Mutating an antibody Fv against a DHHA1 domain-containing protein

The target was a DHHA1 domain-containing protein from a Flavobacteriales bacterium.

Target sequence: MNYGLSVKGVRLAAFFMERPDRVKISMRSKGLLPVDRFLSAHFDGGGHANAAGGQSTAPLPEVVARFMELLPSFIAAHPE

Starting Fv, numbered sequentially along each chain: VH: EVQLQQSGTVLARPGTSVKMSCKASGYTFDNYLVHWVKQRPGQGLEWIGSIVPVFGIANYKQKFKGKAKLTAVTSASTAYMEVNSLTNEDSAVYYCTRGPINPPPEYWGQGTLVTVSA VL: DIQMTQTTSSLSASLGDRVTIGCRASQDISNLLNWYQQKPDGAVRLLIYYASNLHSGVPSRFSGSGSGTHFSLTISNLEQEDIGTYFCHQFNSYPLTFGSGTKLEIK

Modelled complex:
């Protein structure tokens, strides 16, 4: 099951892909919004500043909830 | 300014359902979780569940699975909770909240009182 | 599930006192703990977030400390408006859980 997020007012997209034993997360951004640092800090991830991946073994509802809890702090730390 | 405005008091009979609302204003509703919290008279706070409005994905405390249903209508910036098969144990104040979150601020609705009586 | 324990269910203190309310988690929750105040009329507000950060608009006489499994909320120079019930709340793991609350009364 795949879910896509585009954040209003922020050039950022996130995708959640459910796997049998984990959730994979993909993020893309434009500009100075280092999604690789977000994913490496919180979702066992990495990549490039504008295109990165992460993962979690928690159930999908919990992964998405955690992501949404953490995202505002990340956006606030990187104003445009 | 941010507000979470909840629907009014409900007087309900056992065995029926109630659907209550939580209307958000002053922020981008789609981007934030909405949590629901129950408080029976003279009791503490109990987390029911949360919803991600943009996806409609809900996460529930086990005891509320099948008992409570969380939904959201993003075009109306409104979250809903429906509680079915009402009993006296469901008589409570129900809060919606935008939190926990970092950075704050958090916002709490004023609560919806549900009274279940024969 | 993570159990949050507030062993003191009620506390009576005098104006100007310094009071400390404890909260213990059944597992390590790092600093993912908030403190809330519920006024007698039912209104709930956040006091302290991420264990130790003062929420905007909350008087500086409130402070929080702790990490891991032991947390405390301190109110210095107690005022009449501080009457209410104080809850700790963990958001490290689902299901999210609250402590049972500590009711603060003024002598």
């Amino acid at each position: 099951m795949n879910y896509g997020l585009s954040v209003k007012g922020v050039r950022l997209a996130a995708f959640f892909m459910e796997r049998p034993d984990r959730v994979k997360i993909s993020m893309r951004s434009k500009g100075l919004l280092p999604v690789d640092r977000f994913l490496s800090a919180h979702f066992d991830g990495g990549g490039h500043a504008n295109a990165a991946g992460g993962q979690s073994t928690a159930p999908l509802p919990e992964v998405v909830a955690r992501f949404m809890e953490l995202l505002p702090s990340f956006i606030a730390a990187h104003p445009e | 300014e941010v507000q979470l405005q909840q629907s009014g008091t409900v007087l309900a009979r056992p065995g029926t359902s109630v659907k209550m609302s939580c209307k958000a204003s002053g922020y981008t509703f789609d981007n934030y979780l909405v949590h629901w919290v129950k408080q029976r008279p003279g009791q503490g706070l109990e987390w029911i569940g949360s919803i991600v409005p943009v996806f409609g994905i809900a996460n529930y405390k086990q005891k509320f699975k099948g008992k409570a249903k969380l939904t959201a209508v993003t075009s109306a910036s409104t979250a809903y909770m429906e509680v079915n098969s009402l009993t006296n144990e469901d008589s409570a104040v129900y809060y919606c909240t935008r939190g926990p979150i970092n950075p704050p601020p958090e916002y709490w609705g004023q609560g919806t009182l549900v009274t279940v009586s024969a | 599930d993570i159990q949050m324990t507030q062993t003191t269910s009620s506390l009576s203190a005098s104006l100007g006192d310094r009071v400390t309310i404890g909260c213990r988690a059944s597992q390590d929750i790092s600093n993912l703990l908030n403190w809330y105040q519920q006024k007698p009329d039912g209104a709930v507000r956040l006091l302290i977030y991420y264990a130790s950060n003062l929420h905007s608009g909350v008087p500086s006489r409130f402070s929080g400390s702790g990490s891991g499994t032991h947390f405390s909320l301190t109110i210095s120079n107690l005022e009449q408006e501080d009457i209410g019930t104080y809850f700790c709340h963990q958001f490290n793991s689902y299901p999210l859980t609250f402590g049972s609350g500590t009711k603060l009364e003024i002598k």

Every structure and binding outcome described here was predicted by computation, not measured.

The first trial combined heavy-chain V to K at position 54 and N to E at position 102 with light-chain L to R at position 96. Predicted binding was reduced. In the parent, the best design so far, heavy-chain V54 lay against target L5, heavy-chain N102 grazed the helix around target S73, and light-chain L96 had no stable contact. The variant could not be placed reliably, and no single mutation could be blamed.

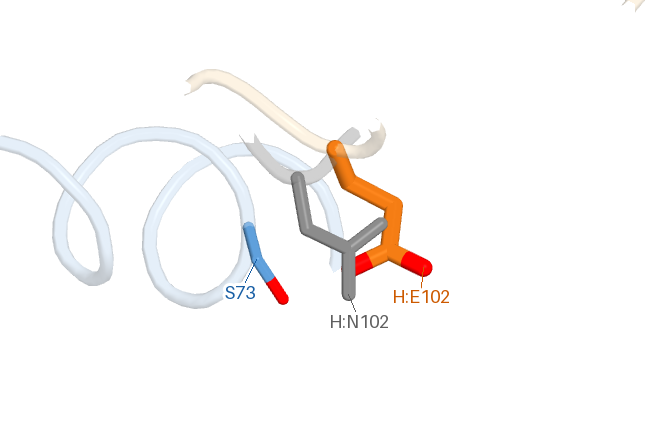
Heavy-chain N to E at position 102, overlaid on the parent's pose near target S73, with the old side chain gray, the new one orange and the target blue. The close-ups each come from a single predicted structure, whose polar contacts are dashed; the text follows the consensus of the predictions, so the two can differ.

Trial 2 paired heavy-chain P to V at position 103 with light-chain Y to F at position 94. The calculation disfavored the pair. The proline had rested on target P72 and S73, and the tyrosine on target E62 and A65. No dependable pose emerged; losing the rigid proline may have loosened CDR-H3.

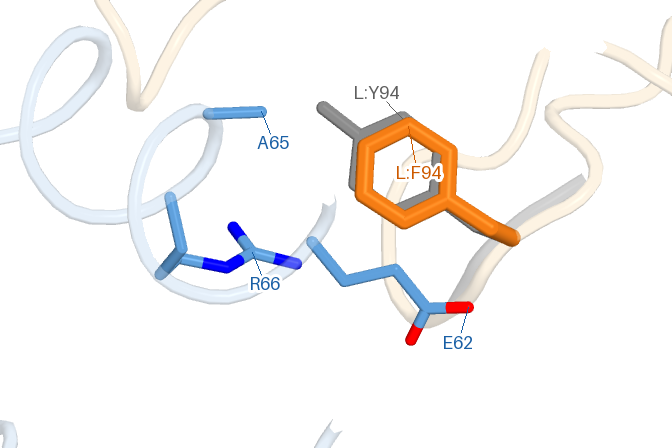
Light-chain Y to F at position 94, overlaid on the parent's pose beside target E62, A65 and R66.

Trial 3 changed heavy-chain Y to Q at position 32 and F to L at position 55. Together they were predicted to diminish binding. Two aromatic rings were removed, the first from target P72 and the second from a largely hydrophobic patch of target Y3, G4, L5, F16 and V64. Where their replacements sat was uncertain.

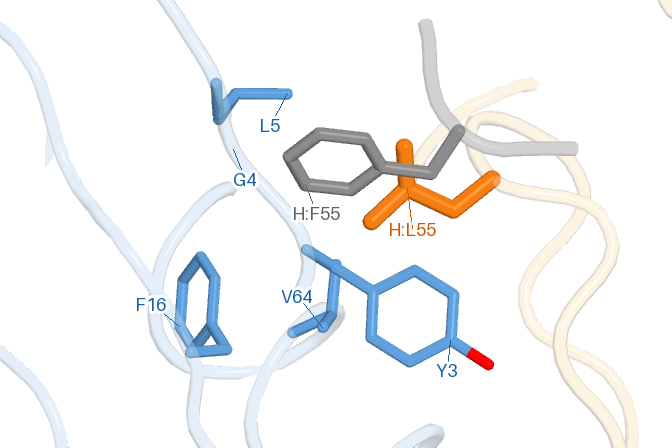
Heavy-chain F to L at position 55, with target Y3, G4, L5, F16 and V64.

Trial 4 tested heavy-chain V to K at position 54 alone. It was computed to be unfavorable. The model gave no trustworthy pose, but a charged lysine in CDR-H2 probably suited the nonpolar target L5 less well than valine had.

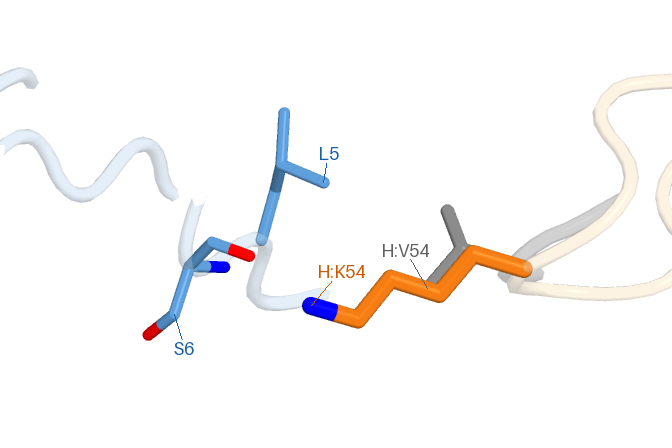
Heavy-chain V to K at position 54, overlaid on the parent's pose near target L5 and S6.

Trial 5 made three light-chain mutations: Y to H at position 50, Y to F at position 94 and L to R at position 96. Predicted binding improved, and this variant became the parent. Light-chain R96, in CDR-L3, formed a new salt bridge with target E69, despite the like charge of target R66 nearby. Light-chain F94 kept the packing on target E62 and A65, while light-chain position 50 still made no lasting contact. Heavy-chain N59 also gained hydrogen bonds to the backbone of target P61 and E62. The salt bridge was a plausible contributor, though this trial did not isolate it.

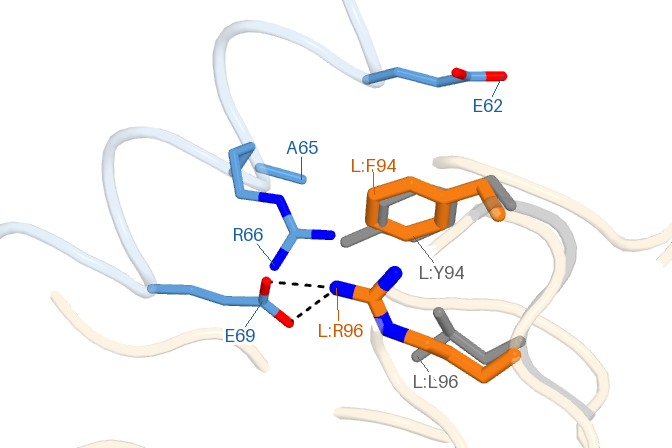
Light-chain Y to F at position 94 and L to R at position 96, with target E62, A65, R66 and E69.

Trial 6 introduced heavy-chain L to Y at position 33. Predicted binding was greatly reduced. This CDR-H1 leucine had fitted against target A65, M68 and E69 on one helix face. The larger tyrosine may have lacked room there, although its placement was unresolved.

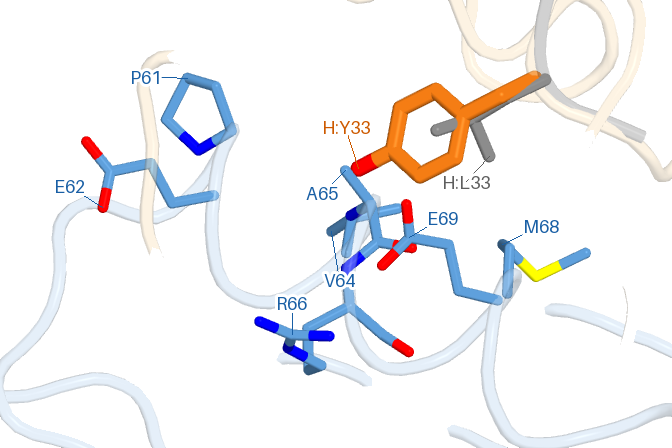
Heavy-chain L to Y at position 33, overlaid on the parent's pose among target P61, E62, V64, A65, R66, M68 and E69.

Trial 7 combined light-chain S to W at position 93 and R to Q at position 96. The calculation strongly disfavored them and found no reliable pose. Neutral glutamine could not preserve the salt bridge to target E69, and tryptophan added bulk where serine had only brushed target R66. Either could have been responsible.

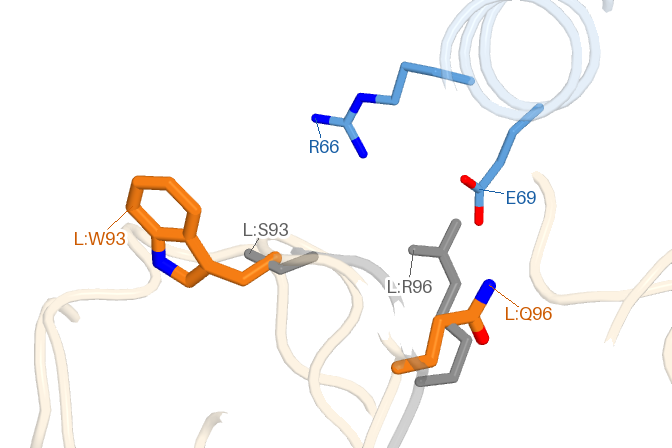
Light-chain S to W at position 93 and R to Q at position 96, with target R66 and E69.

In trial 8, the mutation was heavy-chain N to K at position 59. It was computed to be highly unfavorable. The asparagine had nestled against target P61 and E62 and hydrogen-bonded to their backbone. The new geometry was uncertain, but a long, charged lysine probably could not reproduce the short amide's fit.

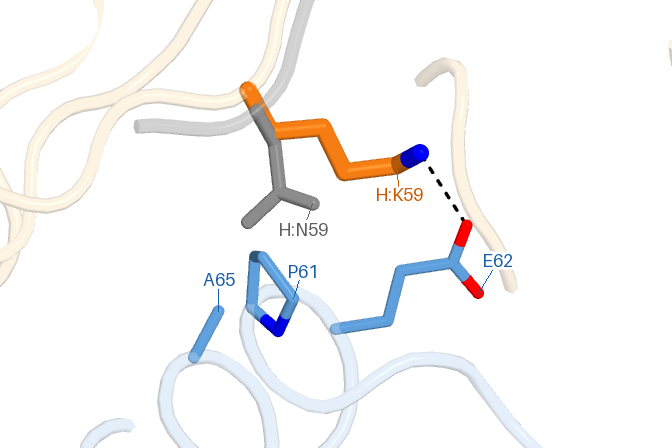
Heavy-chain N to K at position 59, with target P61, E62 and A65.

Trial 9 changed heavy-chain G to L at position 99. This was predicted to boost binding and was kept. Neither residue consistently touched the target, but the neighboring contacts shifted. Heavy-chain I101 gained packing on target R66, E69 and L70, while target S73 lost a backbone hydrogen bond with heavy-chain N102 and its contact with heavy-chain P103. Replacing the flexible glycine may have settled CDR-H3 into a shape better matched to the helix.

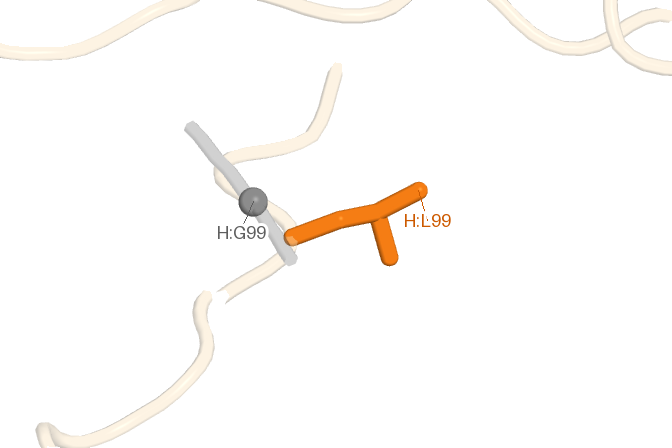
Heavy-chain G to L at position 99, with no target residue close enough to draw.

Trial 10 tested heavy-chain F to V at position 55. Predicted binding was essentially unchanged, so the parent stayed. Of the patch the ring had covered, valine reached only target L5, and heavy-chain I101 lost its contact with target R66. The ring's broad footprint apparently mattered less than its size suggested.

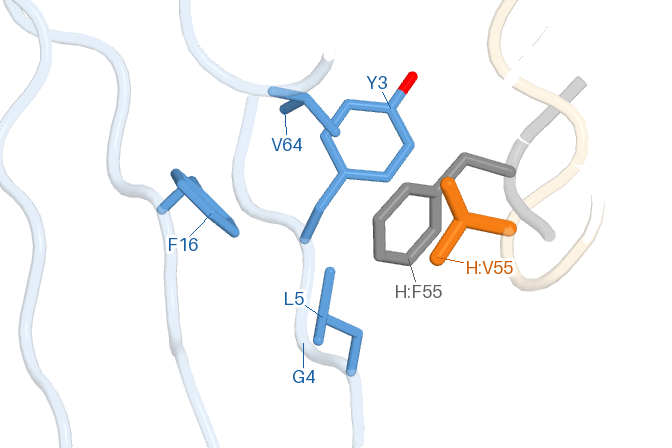
Heavy-chain F to V at position 55, with target Y3, G4, L5, F16 and V64.

Trial 11 joined heavy-chain L to I at position 33 with light-chain F to Y at position 94 and R to L at position 96. Predicted binding was sharply reduced, with no credible pose. Losing the arginine again removed the salt bridge to target E69, but the other two mutations could also have disturbed packing around target A65.

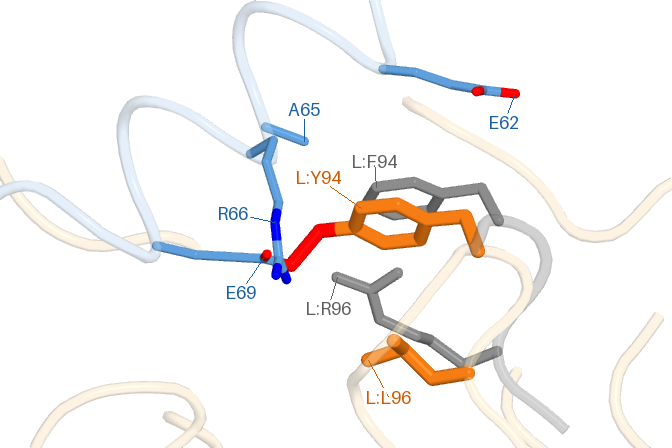
Light-chain F to Y at position 94 and R to L at position 96, with target E62, A65, R66 and E69.

Trial 12 made heavy-chain F to L at position 55 on its own. The calculation favored it, and it was carried forward. Leucine, like valine, packed only against target L5. This time, however, heavy-chain T28 and D30 came against target K8, with the aspartate forming a salt bridge. Heavy-chain N59 lost its hydrogen bonds to the target backbone, and heavy-chain V52 left target A65. Leucine may have allowed a small shift toward target K8 that the shorter valine did not. The loss in trial 3 therefore probably reflected the accompanying mutation or the earlier parent.

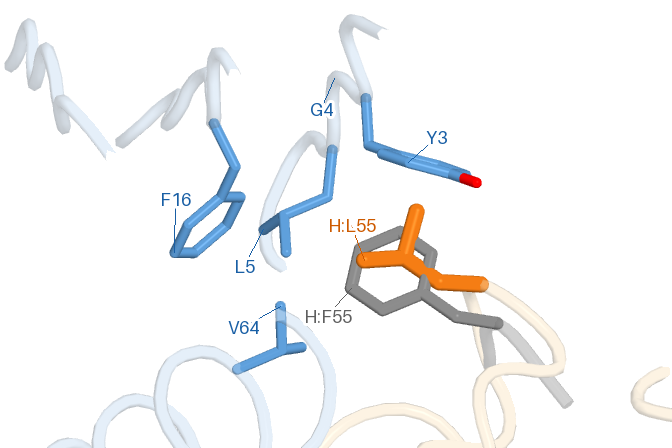
Heavy-chain F to L at position 55, with target Y3, G4, L5, F16 and V64.

Trial 13 changed light-chain F to L at position 91, N to S at position 92 and R to A at position 96. The set was predicted to diminish binding. The first two positions lost their backbone hydrogen bonds to target R66, and the third lost its salt bridge to target E69. Even backbone contacts can depend on side chains, presumably through loop shape. A new hydrogen bond from the backbone of heavy-chain N102 to target S73 evidently did not compensate.

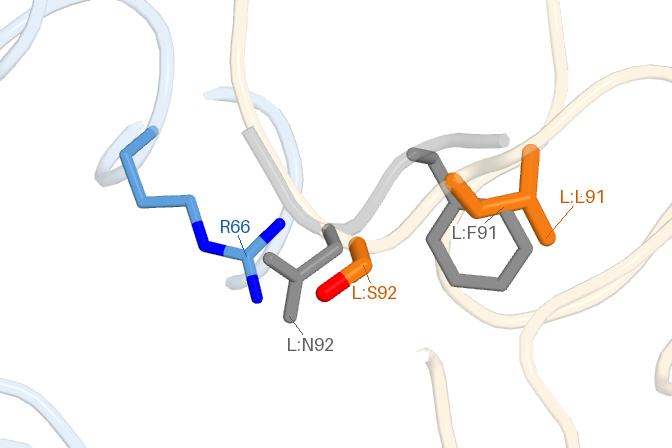
Light-chain F to L at position 91 and N to S at position 92, with target R66.

Trial 14 paired heavy-chain A to P at position 58 with P to D at position 100. The pair was computed to be favorable, and both entered the parent. The first position only skimmed target P61 before and after, and the second made no persistent contact in either form. The contacts did not explain this gain.

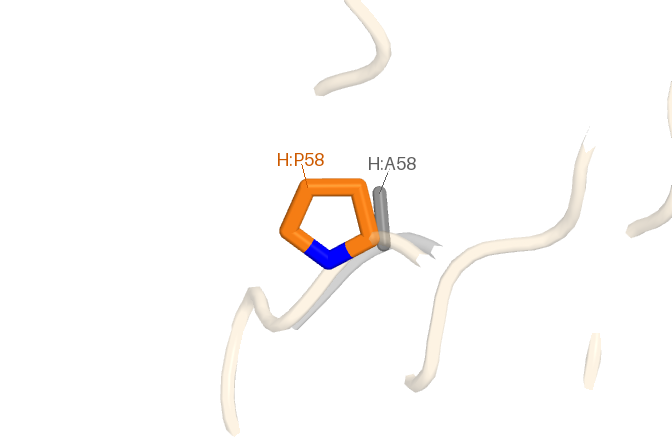
Heavy-chain A to P at position 58, with no target residue close enough to draw.

Trial 15 introduced heavy-chain Y to R at position 32. Predicted binding stayed about the same, and tyrosine was retained. Both residues leaned on target P72, suggesting that arginine's long side chain could stand in for the ring.

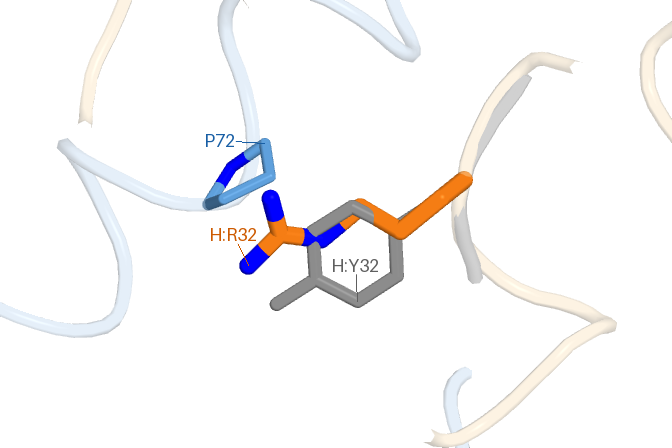
Heavy-chain Y to R at position 32, with target P72.

Trial 16 combined heavy-chain N to D at position 31 with light-chain F to Y at position 94. This was strongly disfavored by the calculation. The asparagine had hydrogen-bonded to the backbone of target K8, whereas aspartate, whose charged side chain cannot donate such a bond, merely grazed target M68 and P72. The tyrosine gained a hydrogen bond to target E69 but lost packing on target R66, and heavy-chain L55 left target L5. The added bond apparently did not offset these losses.

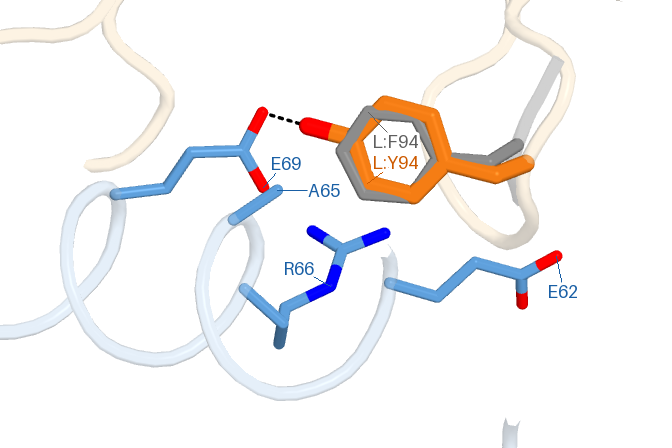
Light-chain F to Y at position 94, with target E62, A65, R66 and E69.

Trial 17 made three heavy-chain mutations: L to I at position 33, L to F at position 55 and N to E at position 102. Predicted binding was greatly reduced. Isoleucine kept the contacts with target A65 and E69, and phenylalanine regained its broad patch. Glutamate traded packing on target S73 for a backbone hydrogen bond to it and contact with target L70. Heavy-chain H35 bonded to target E69 and heavy-chain I101 met target R66, but heavy-chain D30 lost its salt bridge with target K8. That loss, or the extra negative charge near target E69, may have outweighed the added contacts.

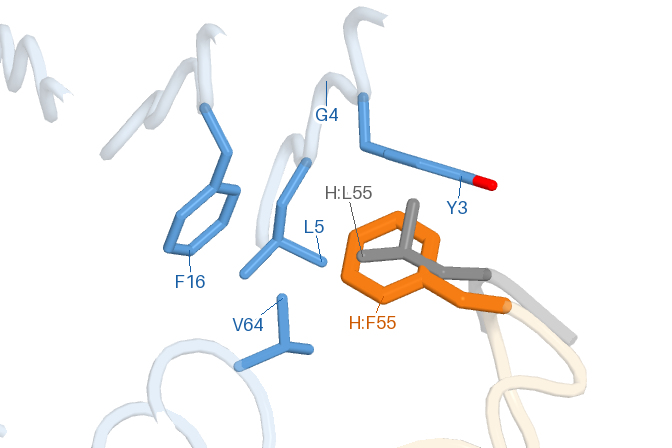
Heavy-chain L to F at position 55, with target Y3, G4, L5, F16 and V64.

The best design was the one from trial 14, with predicted binding greatly improved over the start. It carried heavy-chain L55, P58, L99 and D100, and light-chain H50, F94 and R96.

Final sequence: VH: EVQLQQSGTVLARPGTSVKMSCKASGYTFDNYLVHWVKQRPGQGLEWIGSIVPVLGIPNYKQKFKGKAKLTAVTSASTAYMEVNSLTNEDSAVYYCTRLDINPPPEYWGQGTLVTVSA VL: DIQMTQTTSSLSASLGDRVTIGCRASQDISNLLNWYQQKPDGAVRLLIYHASNLHSGVPSRFSGSGSGTHFSLTISNLEQEDIGTYFCHQFNSFPRTFGSGTKLEIK

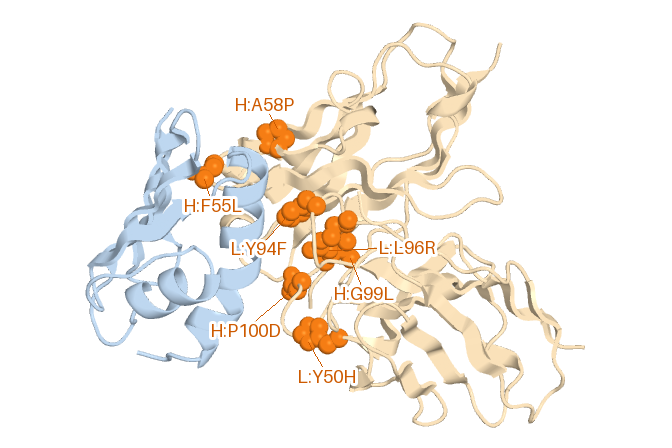
The final complex, with the target pale blue, the binder pale orange and the side chains that differ from the start as orange spheres.

Overall, the predictions favored a binder that covered the target helix from P61 to S73 with nonpolar side chains, notably heavy-chain L33, V52, I57 and I101 and light-chain F94. Polar partners completed the modelled interface: a positive light-chain R96 for target E69, the backbone of light-chain F91 and N92 for target R66, and an acidic heavy-chain D30 and the amide of heavy-chain N31 for target K8. In the heavy chain, the calculation preferred leucine at positions 55 and 99 and accepted tyrosine or arginine at position 32.

The predictions argued against lysine at heavy-chain positions 54 and 59 and a bulky tyrosine at heavy-chain position 33. Variants that gave up light-chain R96 or F94, or heavy-chain N31, were also disfavored, although those changes were tested only in combinations. Keeping the salt bridges to target E69 and K8 appeared to matter more to predicted binding than enlarging the contact surface.